Optimizing an Antibody Fv Against a Bacterial Cupin

The target is a cupin domain from bacteria, a member of a protein family named for its barrel-shaped fold. The binder is an antibody Fv, a heavy-chain and a light-chain variable domain. Structures and outcomes here are all computed, not measured, so real binding may differ from what is predicted. Residues are numbered sequentially along each chain as shown.

Target sequence: MTSPPTAVRLGLEPHPEGGWYRRTWTSPAAVGDRPAATAILFLLTAGERSAWHRVDADELWLWHGPGPLTLQLRDPDEEHELGPGAVQLLVPAGRWQATAPAGGEVLVSCVVSPGFRWSGFTLG

Starting design: VH: QVQLVQSGAEVKKPGASVKVSCKASGYNIKKYKVSWVRQAPGQGLEWMGWIFALGGLTSYNQKLQGRVTMTTDTSTSTAYMELRSLRSDDTAVYYCARQDDDDHYALDYWGQGTLVTVSS VL: DIVMTQSPDSLAVSLGERATINCKSSQSLSYTGSNHVYLTWYQQKPGQPPKLLIYWASTRASGVPDRFSGSGSGTDFTLTISSLQAEDVAVYYCQSYRNEVITFGQGTKLEIK

Backbone model:
Amino acid sequence: MTSPPTAVRLGLEPHPEGGWYRRTWTSPAAVGDRPAATAILFLLTAGERSAWHRVDADELWLWHGPGPLTLQLRDPDEEHELGPGAVQLLVPAGRWQATAPAGGEVLVSCVVSPGFRWSGFTLG
Amino acid sequence: QVQLVQSGAEVKKPGASVKVSCKASGYNIKKYKVSWVRQAPGQGLEWMGWIFALGGLTSYNQKLQGRVTMTTDTSTSTAYMELRSLRSDDTAVYYCARQDDDDHYALDYWGQGTLVTVSS
Amino acid sequence: DIVMTQSPDSLAVSLGERATINCKSSQSLSYTGSNHVYLTWYQQKPGQPPKLLIYWASTRASGVPDRFSGSGSGTDFTLTISSLQAEDVAVYYCQSYRNEVITFGQGTKLEIK
Repeated sequence: MTSPPTAVRLGLEPHPEGGWYRRTWTSPAAVGDRPAATAILFLLTAGERSAWHRVDADELWLWHGPGPLTLQLRDPDEEHELGPGAVQLLVPAGRWQATAPAGGEVLVSCVVSPGFRWSGFTLG
Repeated sequence: QVQLVQSGAEVKKPGASVKVSCKASGYNIKKYKVSWVRQAPGQGLEWMGWIFALGGLTSYNQKLQGRVTMTTDTSTSTAYMELRSLRSDDTAVYYCARQDDDDHYALDYWGQGTLVTVSS
Repeated sequence: DIVMTQSPDSLAVSLGERATINCKSSQSLSYTGSNHVYLTWYQQKPGQPPKLLIYWASTRASGVPDRFSGSGSGTDFTLTISSLQAEDVAVYYCQSYRNEVITFGQGTKLEIK
């Protein structure tokens, strides 16, 4: 039992990028051969991070707390804090993204539109 | 399009090991979980475990933990399942199956099956 | 460990009649605040690998005839064949996913009466 208590409670499993996730919603509406959008819960605990990755669709990060999270982008280099002062952040399709290690537990939702597919996911 | 082609039938003695291969085509094997499922003659389906090569992740059926190892060679698009310390009740058809994107955990494409017979 | 129990173990149904197969899980396959139910149905004909039939309890996989339908939530699920065809003779399996583990029901053999 290596899962953190919050991951057990929410039914989350390890993500290839790091952290813990579960897909919670897949739009029944479609854009081409993809759902119009998908959503996950995503959890990082102290010291965990989202490794460098990119997605072939826009990704919206929605912060739920309790801790803040630093989101990092490349080309150009950017850092953005998700927290009480900035509760959502859009990462455009194709941008390389990661997080700094979380200082403590943080839960987010990630919404991808058009819907997420592993064929469009690249780990750095 | 998506296709999973498994290695041929094997006959083994108790105590031996078997390694079944599953070659994937039509998609990137690294980006989808591959499950292994077995079926003893006249019996139901038994899940053995899955491997997700992208993150180096595995989950094994606890009843088989310690005897099964799942690996992927992404350069050849091939998943492997090795079962050690074979017993006669390991006689079964062994399937590999791709897990569709992780939102419903369904096994959408299946290999043709590999018969493994364990006899003295 | 989750236990998946199908009923009946076997049934015989006349051509053109309705067949009903039940699946019960020992734990809920639903999560509060999610519209996903992790219950899947497979069809396995003699000598063939299983074939995906229904996922999310009620969504038909591509190419599956509309005489197949699934329903249920929580712990109780049903597969229905509205008008049995000869090619529907098979063993049907339900499958759950919970806590990184896949579990199959014991199977239900469907025969023509």

In the starting model, the heavy chain covers a largely nonpolar patch of the target. Heavy-chain F52, L54 and L57 lie against target P14, P16, W118, F121 and L123, and heavy-chain K33 forms a salt bridge with target E13. Heavy-chain D102 pairs with target R23. The light chain lies along the target strand from R22 to T26, mostly through its first loop: Y31 rests on G11 and R22, while S34, N35, H36 and Y38 hydrogen-bond along the strand. Light-chain Y97 and E100 sit near E13. Each candidate below changes one or two residues of the current template, which is the best design so far.

1. The first candidate combines the light-chain swaps Y31F and H36K. In the template, Y31 packs against target G11 and R22, while H36 packs on R23, W25 and T26 and hydrogen-bonds to T26 and to the backbone of R23. Together the swaps are predicted to impair binding, so the template stands. F31 keeps its neighbors and adds L10, but K36 only packs on T24 and W25. The lost hydrogen bonds may contribute, though the pair cannot be separated here.

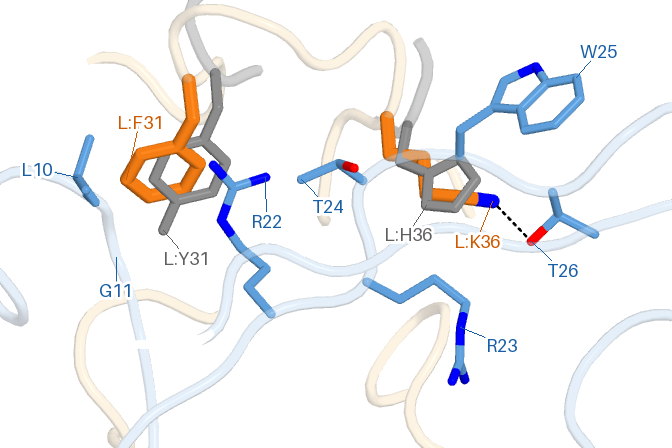
Light-chain Y31F and H36K near target L10, G11, R22, R23, T24, W25 and T26, with old side chains in gray, new ones in orange and target residues in blue. Only one of the repeated predictions is pictured each time, with dashes for its possible hydrogen bonds; the text goes by what most predictions agree on, which may be fewer bonds.

2. Next come two heavy-chain swaps, K33V and F52Y. K33 holds a salt bridge with target E13, and F52 packs on P16 and W118. This candidate is expected to hurt binding badly, and the template is unchanged. The model gives no reliable placement for either new residue, so there are no new contacts to read. One likely factor is that valine has no charge to offer E13, but the share due to F52Y is unknown.

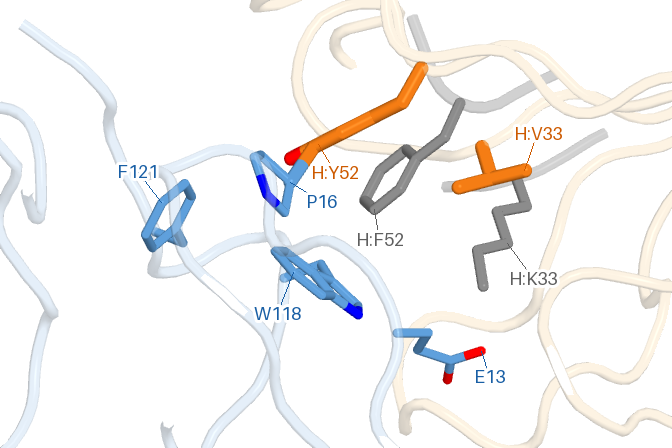
Heavy-chain K33V and F52Y near target E13, P16, W118 and F121.

3. This candidate pairs heavy-chain L54K with light-chain Y97R. L54 sits among target P16, W118, F121 and L123, and Y97 hydrogen-bonds to E13. Binding is predicted to weaken severely, and the template stays in place. Again the model cannot place the new side chains with confidence. A plausible reason is that lysine brings a charge into a nonpolar pocket that suited leucine, although Y97R may also play a part.

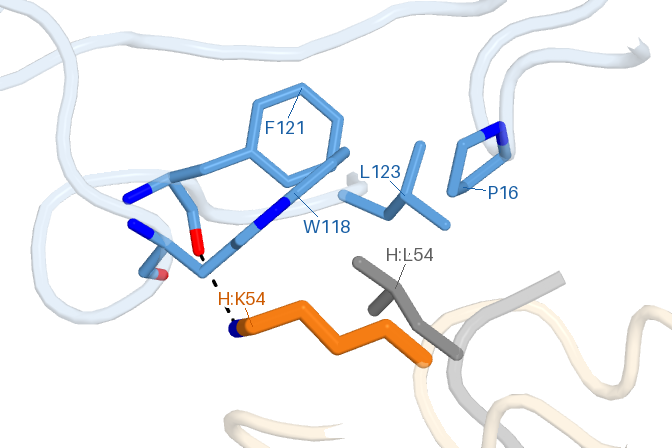
Heavy-chain L54K near target P16, W118, F121 and L123.

4. Heavy-chain K31N is now tried with light-chain Y31F. Heavy-chain K31 packs on target W118 and S119 and hydrogen-bonds to the backbone of S119 and F121; light-chain Y31 packs on G11 and R22. The pair is predicted to improve binding, and both swaps enter the template. N31 still packs on W118 and S119 but makes no hydrogen bond, while F31 adds L10 to its neighbors. Elsewhere, a contact between L54 and L123 and a hydrogen bond from light-chain H36 disappear. The contacts do not explain the gain, and neither swap can claim it alone.

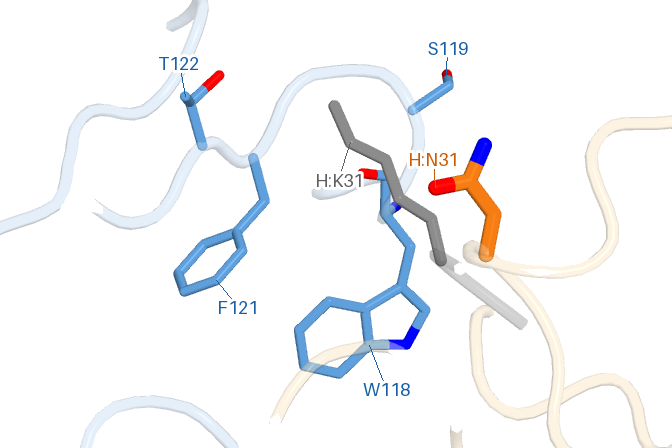
Heavy-chain K31N near target W118, S119, F121 and T122.

5. Light-chain F31W is a single swap at a residue that packs on target L10, G11 and R22. Predicted binding is essentially unchanged, so F31 remains. W31 touches the same three residues, and heavy-chain D103 picks up a hydrogen bond to T26. The likely reason for the even result is that one aromatic ring replaces another against the same surface.

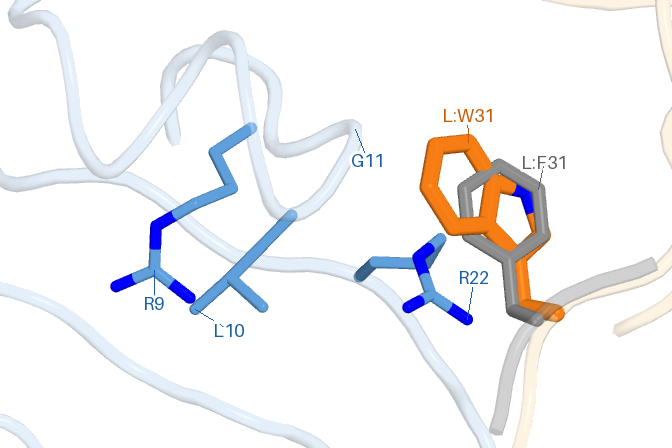
Light-chain F31W near target R9, L10, G11 and R22.

6. Heavy-chain L57V and light-chain N35I are tested together. L57 packs on target P14 and P16. N35 shares a backbone hydrogen bond with T24, packs on W25, and reaches the backbone of T26 with its side chain. The candidate is predicted to weaken binding greatly, and the template is kept. V57 makes only slight contact with P14, and I35 retains just its packing on W25, despite new hydrogen bonds from heavy-chain D102 and light-chain S34 and H36. Valine is shorter than leucine and may fill the space beside the prolines poorly, but N35I could share the blame.

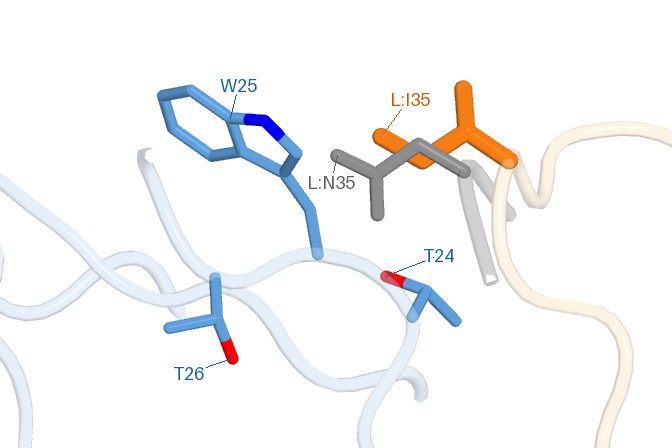
Light-chain N35I near target T24, W25 and T26.

7. Two light-chain swaps follow, F31Y and Y97W. F31 packs on target L10, G11 and R22, while Y97 both packs on and hydrogen-bonds to E13. The pair is expected neither to help nor to hurt, and the template does not change. Y31 makes the same contacts as F31. W97 loses the hydrogen bond but packs on E13 and R22, which may make up for it.

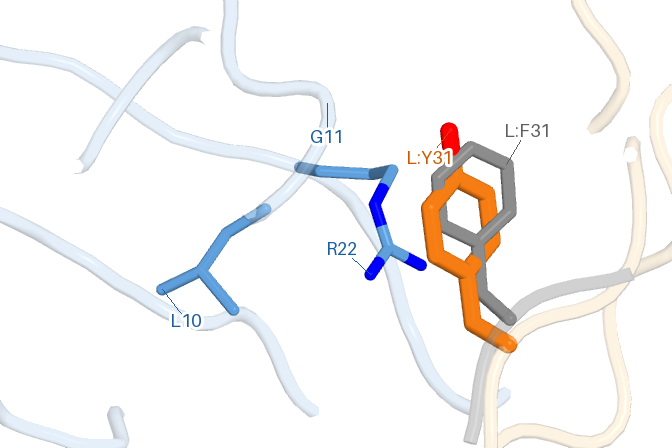
Light-chain F31Y near target L10, G11 and R22.

8. Light-chain F31Y returns, this time with Y38Q. F31 has the same packing as before, and Y38 packs on target R22 and hydrogen-bonds to the backbone of R23. Predicted binding holds level, so neither swap is adopted. Y31 again matches F31, while Q38 has no lasting contact with the target. The contacts of Y38 may therefore add little, unless one swap is masking the effect of the other.

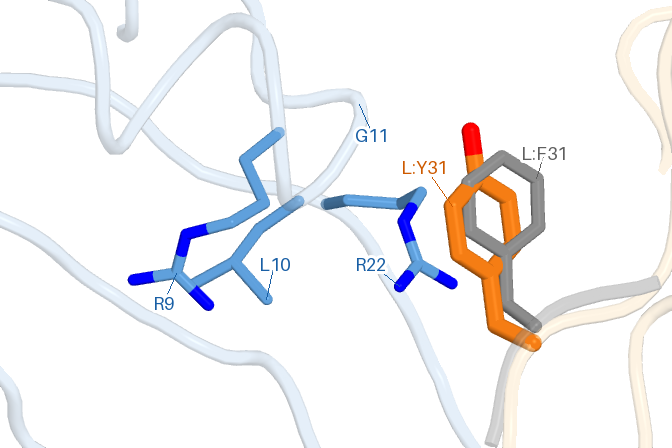
Light-chain F31Y near target R9, L10, G11 and R22.

9. Heavy-chain D101N changes one residue in the third heavy-chain loop. In the template, D101 places a negative charge close to target E13, also negative, and its backbone hydrogen-bonds to R23. This swap is predicted to strengthen binding, and N101 joins the template. The backbone of N101 now bonds to Y21, and neighboring D102 gains a hydrogen bond to Y21 and a salt bridge with R23. Light-chain N35 loses its contacts with T24, W25 and T26. Asparagine is close to aspartate in size but uncharged, so relief of repulsion from E13 is the likely reason.

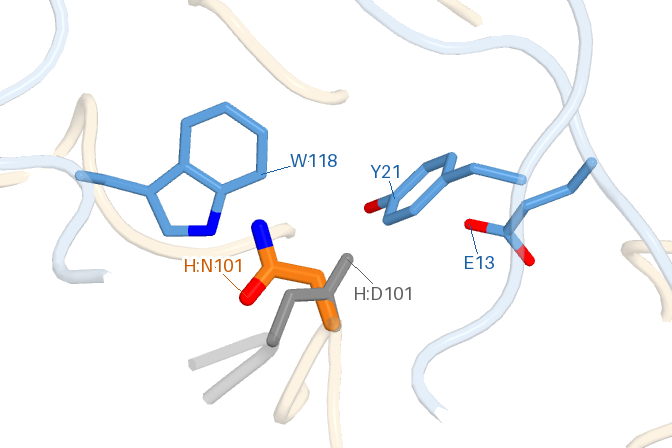
Heavy-chain D101N near target E13, Y21 and W118.

10. Heavy-chain G55L puts a large side chain where glycine only grazes target P16. The swap is predicted to impair binding, leaving the template as it was. L55 does gain packing on P16, W118 and F121, but the whole binder shifts. In the new pose, K33 no longer has its salt bridge with E13 and F52 no longer packs on P16. The added bulk probably forces this shift, trading established contacts for new ones.

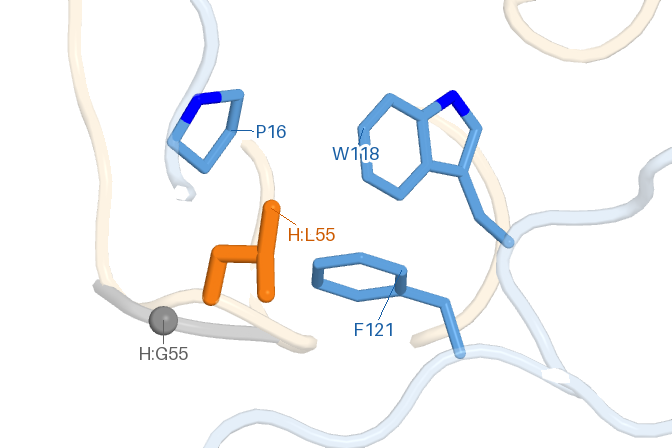
Heavy-chain G55L near target P16, W118 and F121, with the old binder laid onto the new pose.

11. Light-chain F31Y is now tested alone. In the current template, F31 packs on target R9, L10, G11 and R22. The outcome is predicted to be about equal, and phenylalanine stays. Y31 contacts the same residues except R9. The ring common to both side chains probably does most of the work, with the added hydroxyl making little difference.

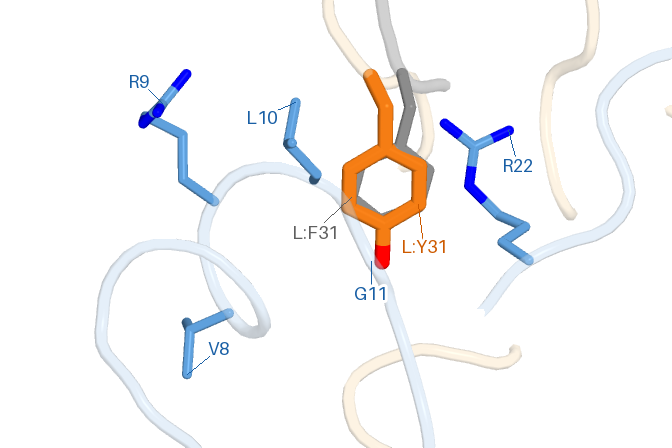
Light-chain F31Y near target V8, R9, L10, G11 and R22.

12. Light-chain Y97I and R98H alter neighboring residues in the third light-chain loop. Y97 packs on and hydrogen-bonds to target E13, whereas R98 only brushes V8. No real change in binding is predicted, and the template carries on. I97 has no stable contact with the target, and H98 brushes V8 much as arginine did. In the heavy chain, the loop around N101 and D102 exchanges its bonds to Y21 for others to W118 and R23. Those exchanges may offset the loss at E13, though the contacts do not settle it.

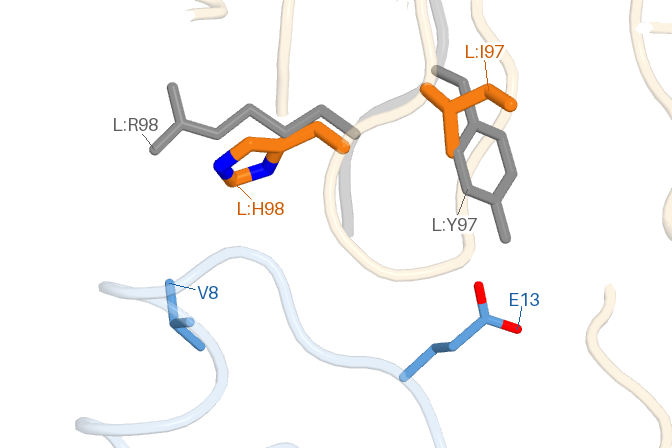
Light-chain Y97I and R98H near target V8 and E13.

13. Heavy-chain G55E is combined with light-chain T32G. G55 only grazes target P16, and T32 lightly touches R22. The candidate is expected to hurt binding severely, so the template is retained. E55 packs on P16 and L123, while G32 touches nothing steadily. Glutamate brings a charge against nonpolar side chains, a likely cost, but the effect of T32G has not been isolated.

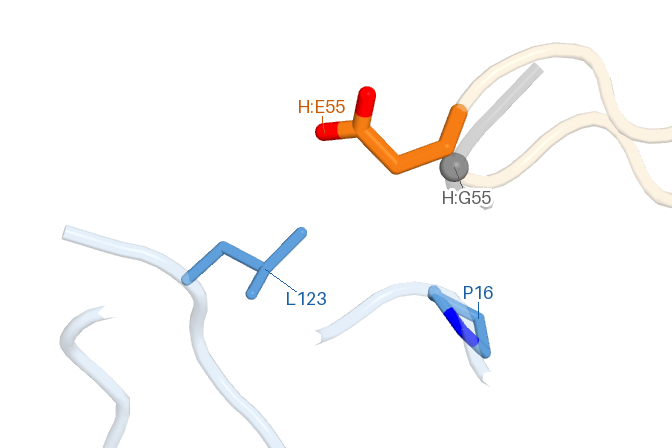
Heavy-chain G55E near target P16 and L123.

14. Light-chain S34D replaces a small polar residue that only lightly touches target R22 and T24. Binding is predicted to stay about the same, and serine remains in the template. D34 forms a salt bridge with R22 and packs on T24, a sensible pairing of opposite charges. At the same time, heavy-chain D102 loses its hydrogen bond to Y21, which may cancel the benefit.

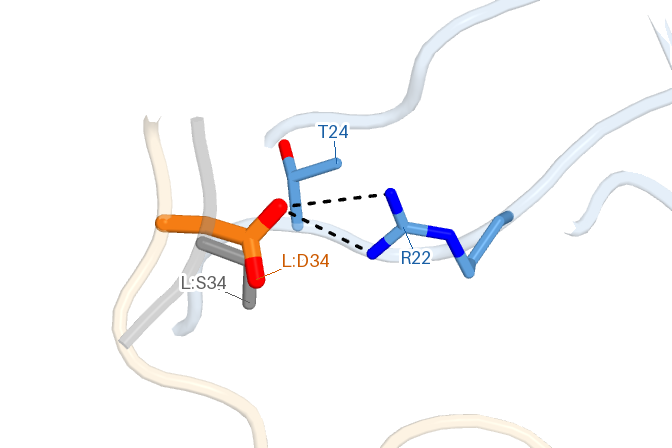
Light-chain S34D near target R22 and T24.

15. Heavy-chain D100N and light-chain E100G each remove a negative charge. D100 has no steady contact with the target, while E100 hydrogen-bonds to target S3 and packs on E13 and P14. Together they are predicted to improve binding, and both enter the template. N100 still touches nothing steadily, and G100 only skims E13. Heavy-chain N101 moves its backbone bond from Y21 to W118 and packs there. Taking glutamate away from the like charge of E13 is a plausible cause, but D100N could also contribute.

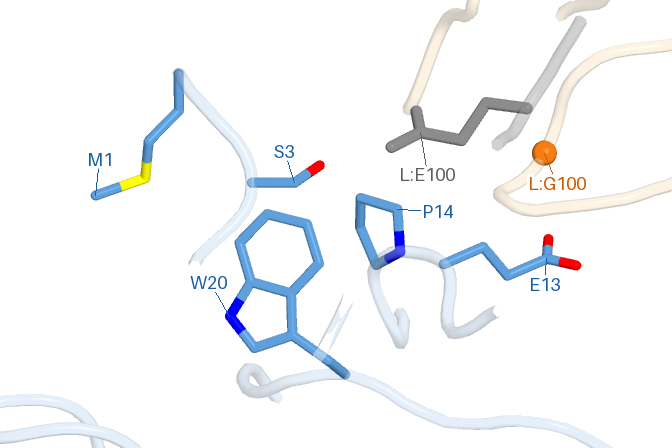
Light-chain E100G near target M1, S3, E13, P14 and W20.

16. Heavy-chain L57T is paired with light-chain N99S. L57 packs on target P14 and P16. The side chain of N99 hydrogen-bonds to the backbone of A7 and L12, and the residue also packs on G11 and shares a backbone bond with it. The pair is predicted to weaken binding, and the template is not altered. T57 has no steady contact, and S99 keeps only its interactions with G11. Threonine is smaller and more polar than leucine, which suits the prolines less well, but the bonds lost at N99 may matter too.

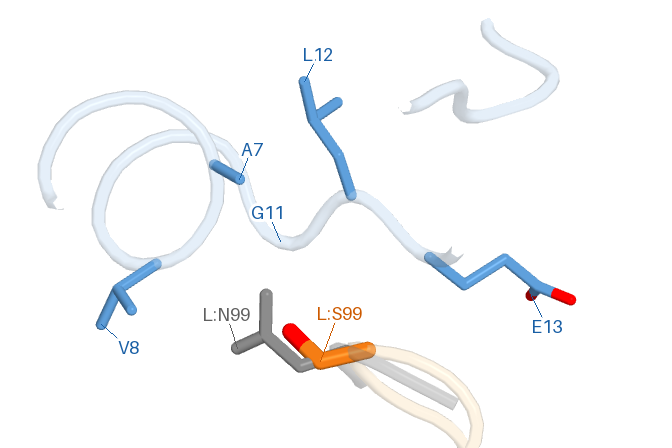
Light-chain N99S near target A7, V8, G11, L12 and E13.

17. The last candidate joins heavy-chain Y105N with light-chain H36K. Y105 hydrogen-bonds to target Y21; H36 packs on T24, W25 and T26 and hydrogen-bonds to the backbone of T26. Predicted binding is on a par with the template, which therefore stands. Neither N105 nor K36 has a steady contact, and nearby contacts from heavy-chain N101 and light-chain S34 and Y38 also go. The contacts offer no explanation for a level result after so many losses.

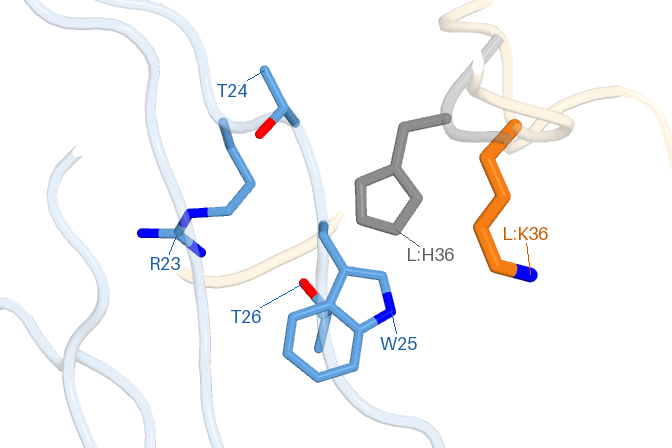
Light-chain H36K near target R23, T24, W25 and T26.

The best design is thus the template that emerges from candidate 15. It carries heavy-chain K31N, D100N and D101N and light-chain Y31F and E100G, and its predicted binding is far better than that of the starting design.

Final design: VH: QVQLVQSGAEVKKPGASVKVSCKASGYNIKNYKVSWVRQAPGQGLEWMGWIFALGGLTSYNQKLQGRVTMTTDTSTSTAYMELRSLRSDDTAVYYCARQNNDDHYALDYWGQGTLVTVSS VL: DIVMTQSPDSLAVSLGERATINCKSSQSLSFTGSNHVYLTWYQQKPGQPPKLLIYWASTRASGVPDRFSGSGSGTDFTLTISSLQAEDVAVYYCQSYRNGVITFGQGTKLEIK

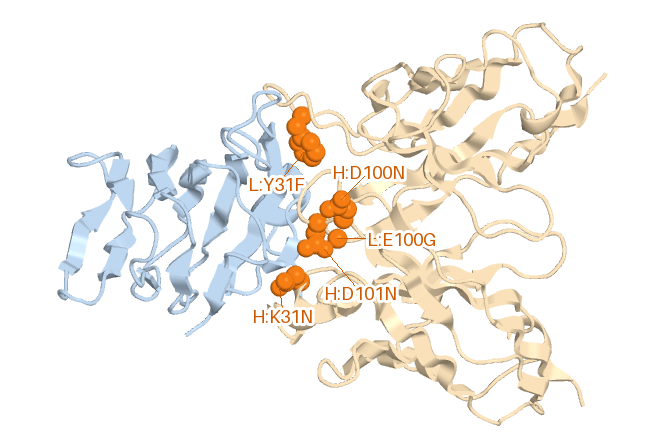
The whole final complex, with the target in pale blue, the binder in pale orange and the side chains that differ from the start as orange spheres.

What this target wants from a binder, as far as the predictions show, is a nonpolar heavy-chain surface with charges placed carefully around it. Heavy-chain F52, L54 and L57 cover P14, P16, W118 and F121. Leucine is favored at 57, since both shorter replacements came out worse, though each had a partner swap. Lysine at 54 and tyrosine at 52 also appeared only in losing pairs. Heavy-chain position 55 favors glycine: leucine alone is predicted to hurt, and glutamate fared badly alongside another swap.

Charge matters most around target E13. The predictions favor keeping the positive K33 opposite it and avoiding negative side chains nearby. D101N supports this on its own; E100G agrees but came with D100N. Heavy-chain D102, which stays near R23, was never varied.

On the light chain, position 31 wants an aromatic ring over L10, G11 and R22, and phenylalanine, tyrosine and tryptophan serve about equally well. Position 97 looks tolerant of tryptophan and isoleucine, while arginine appeared only in a losing pair. Position 34 accepts serine or aspartate. N99 is worth keeping for its bonds to the target backbone, though its value is not isolated. H36 remains unclear, because lysine there was in one losing pair and one neutral pair. A contact in a model is a reason to test a residue, not proof that it matters.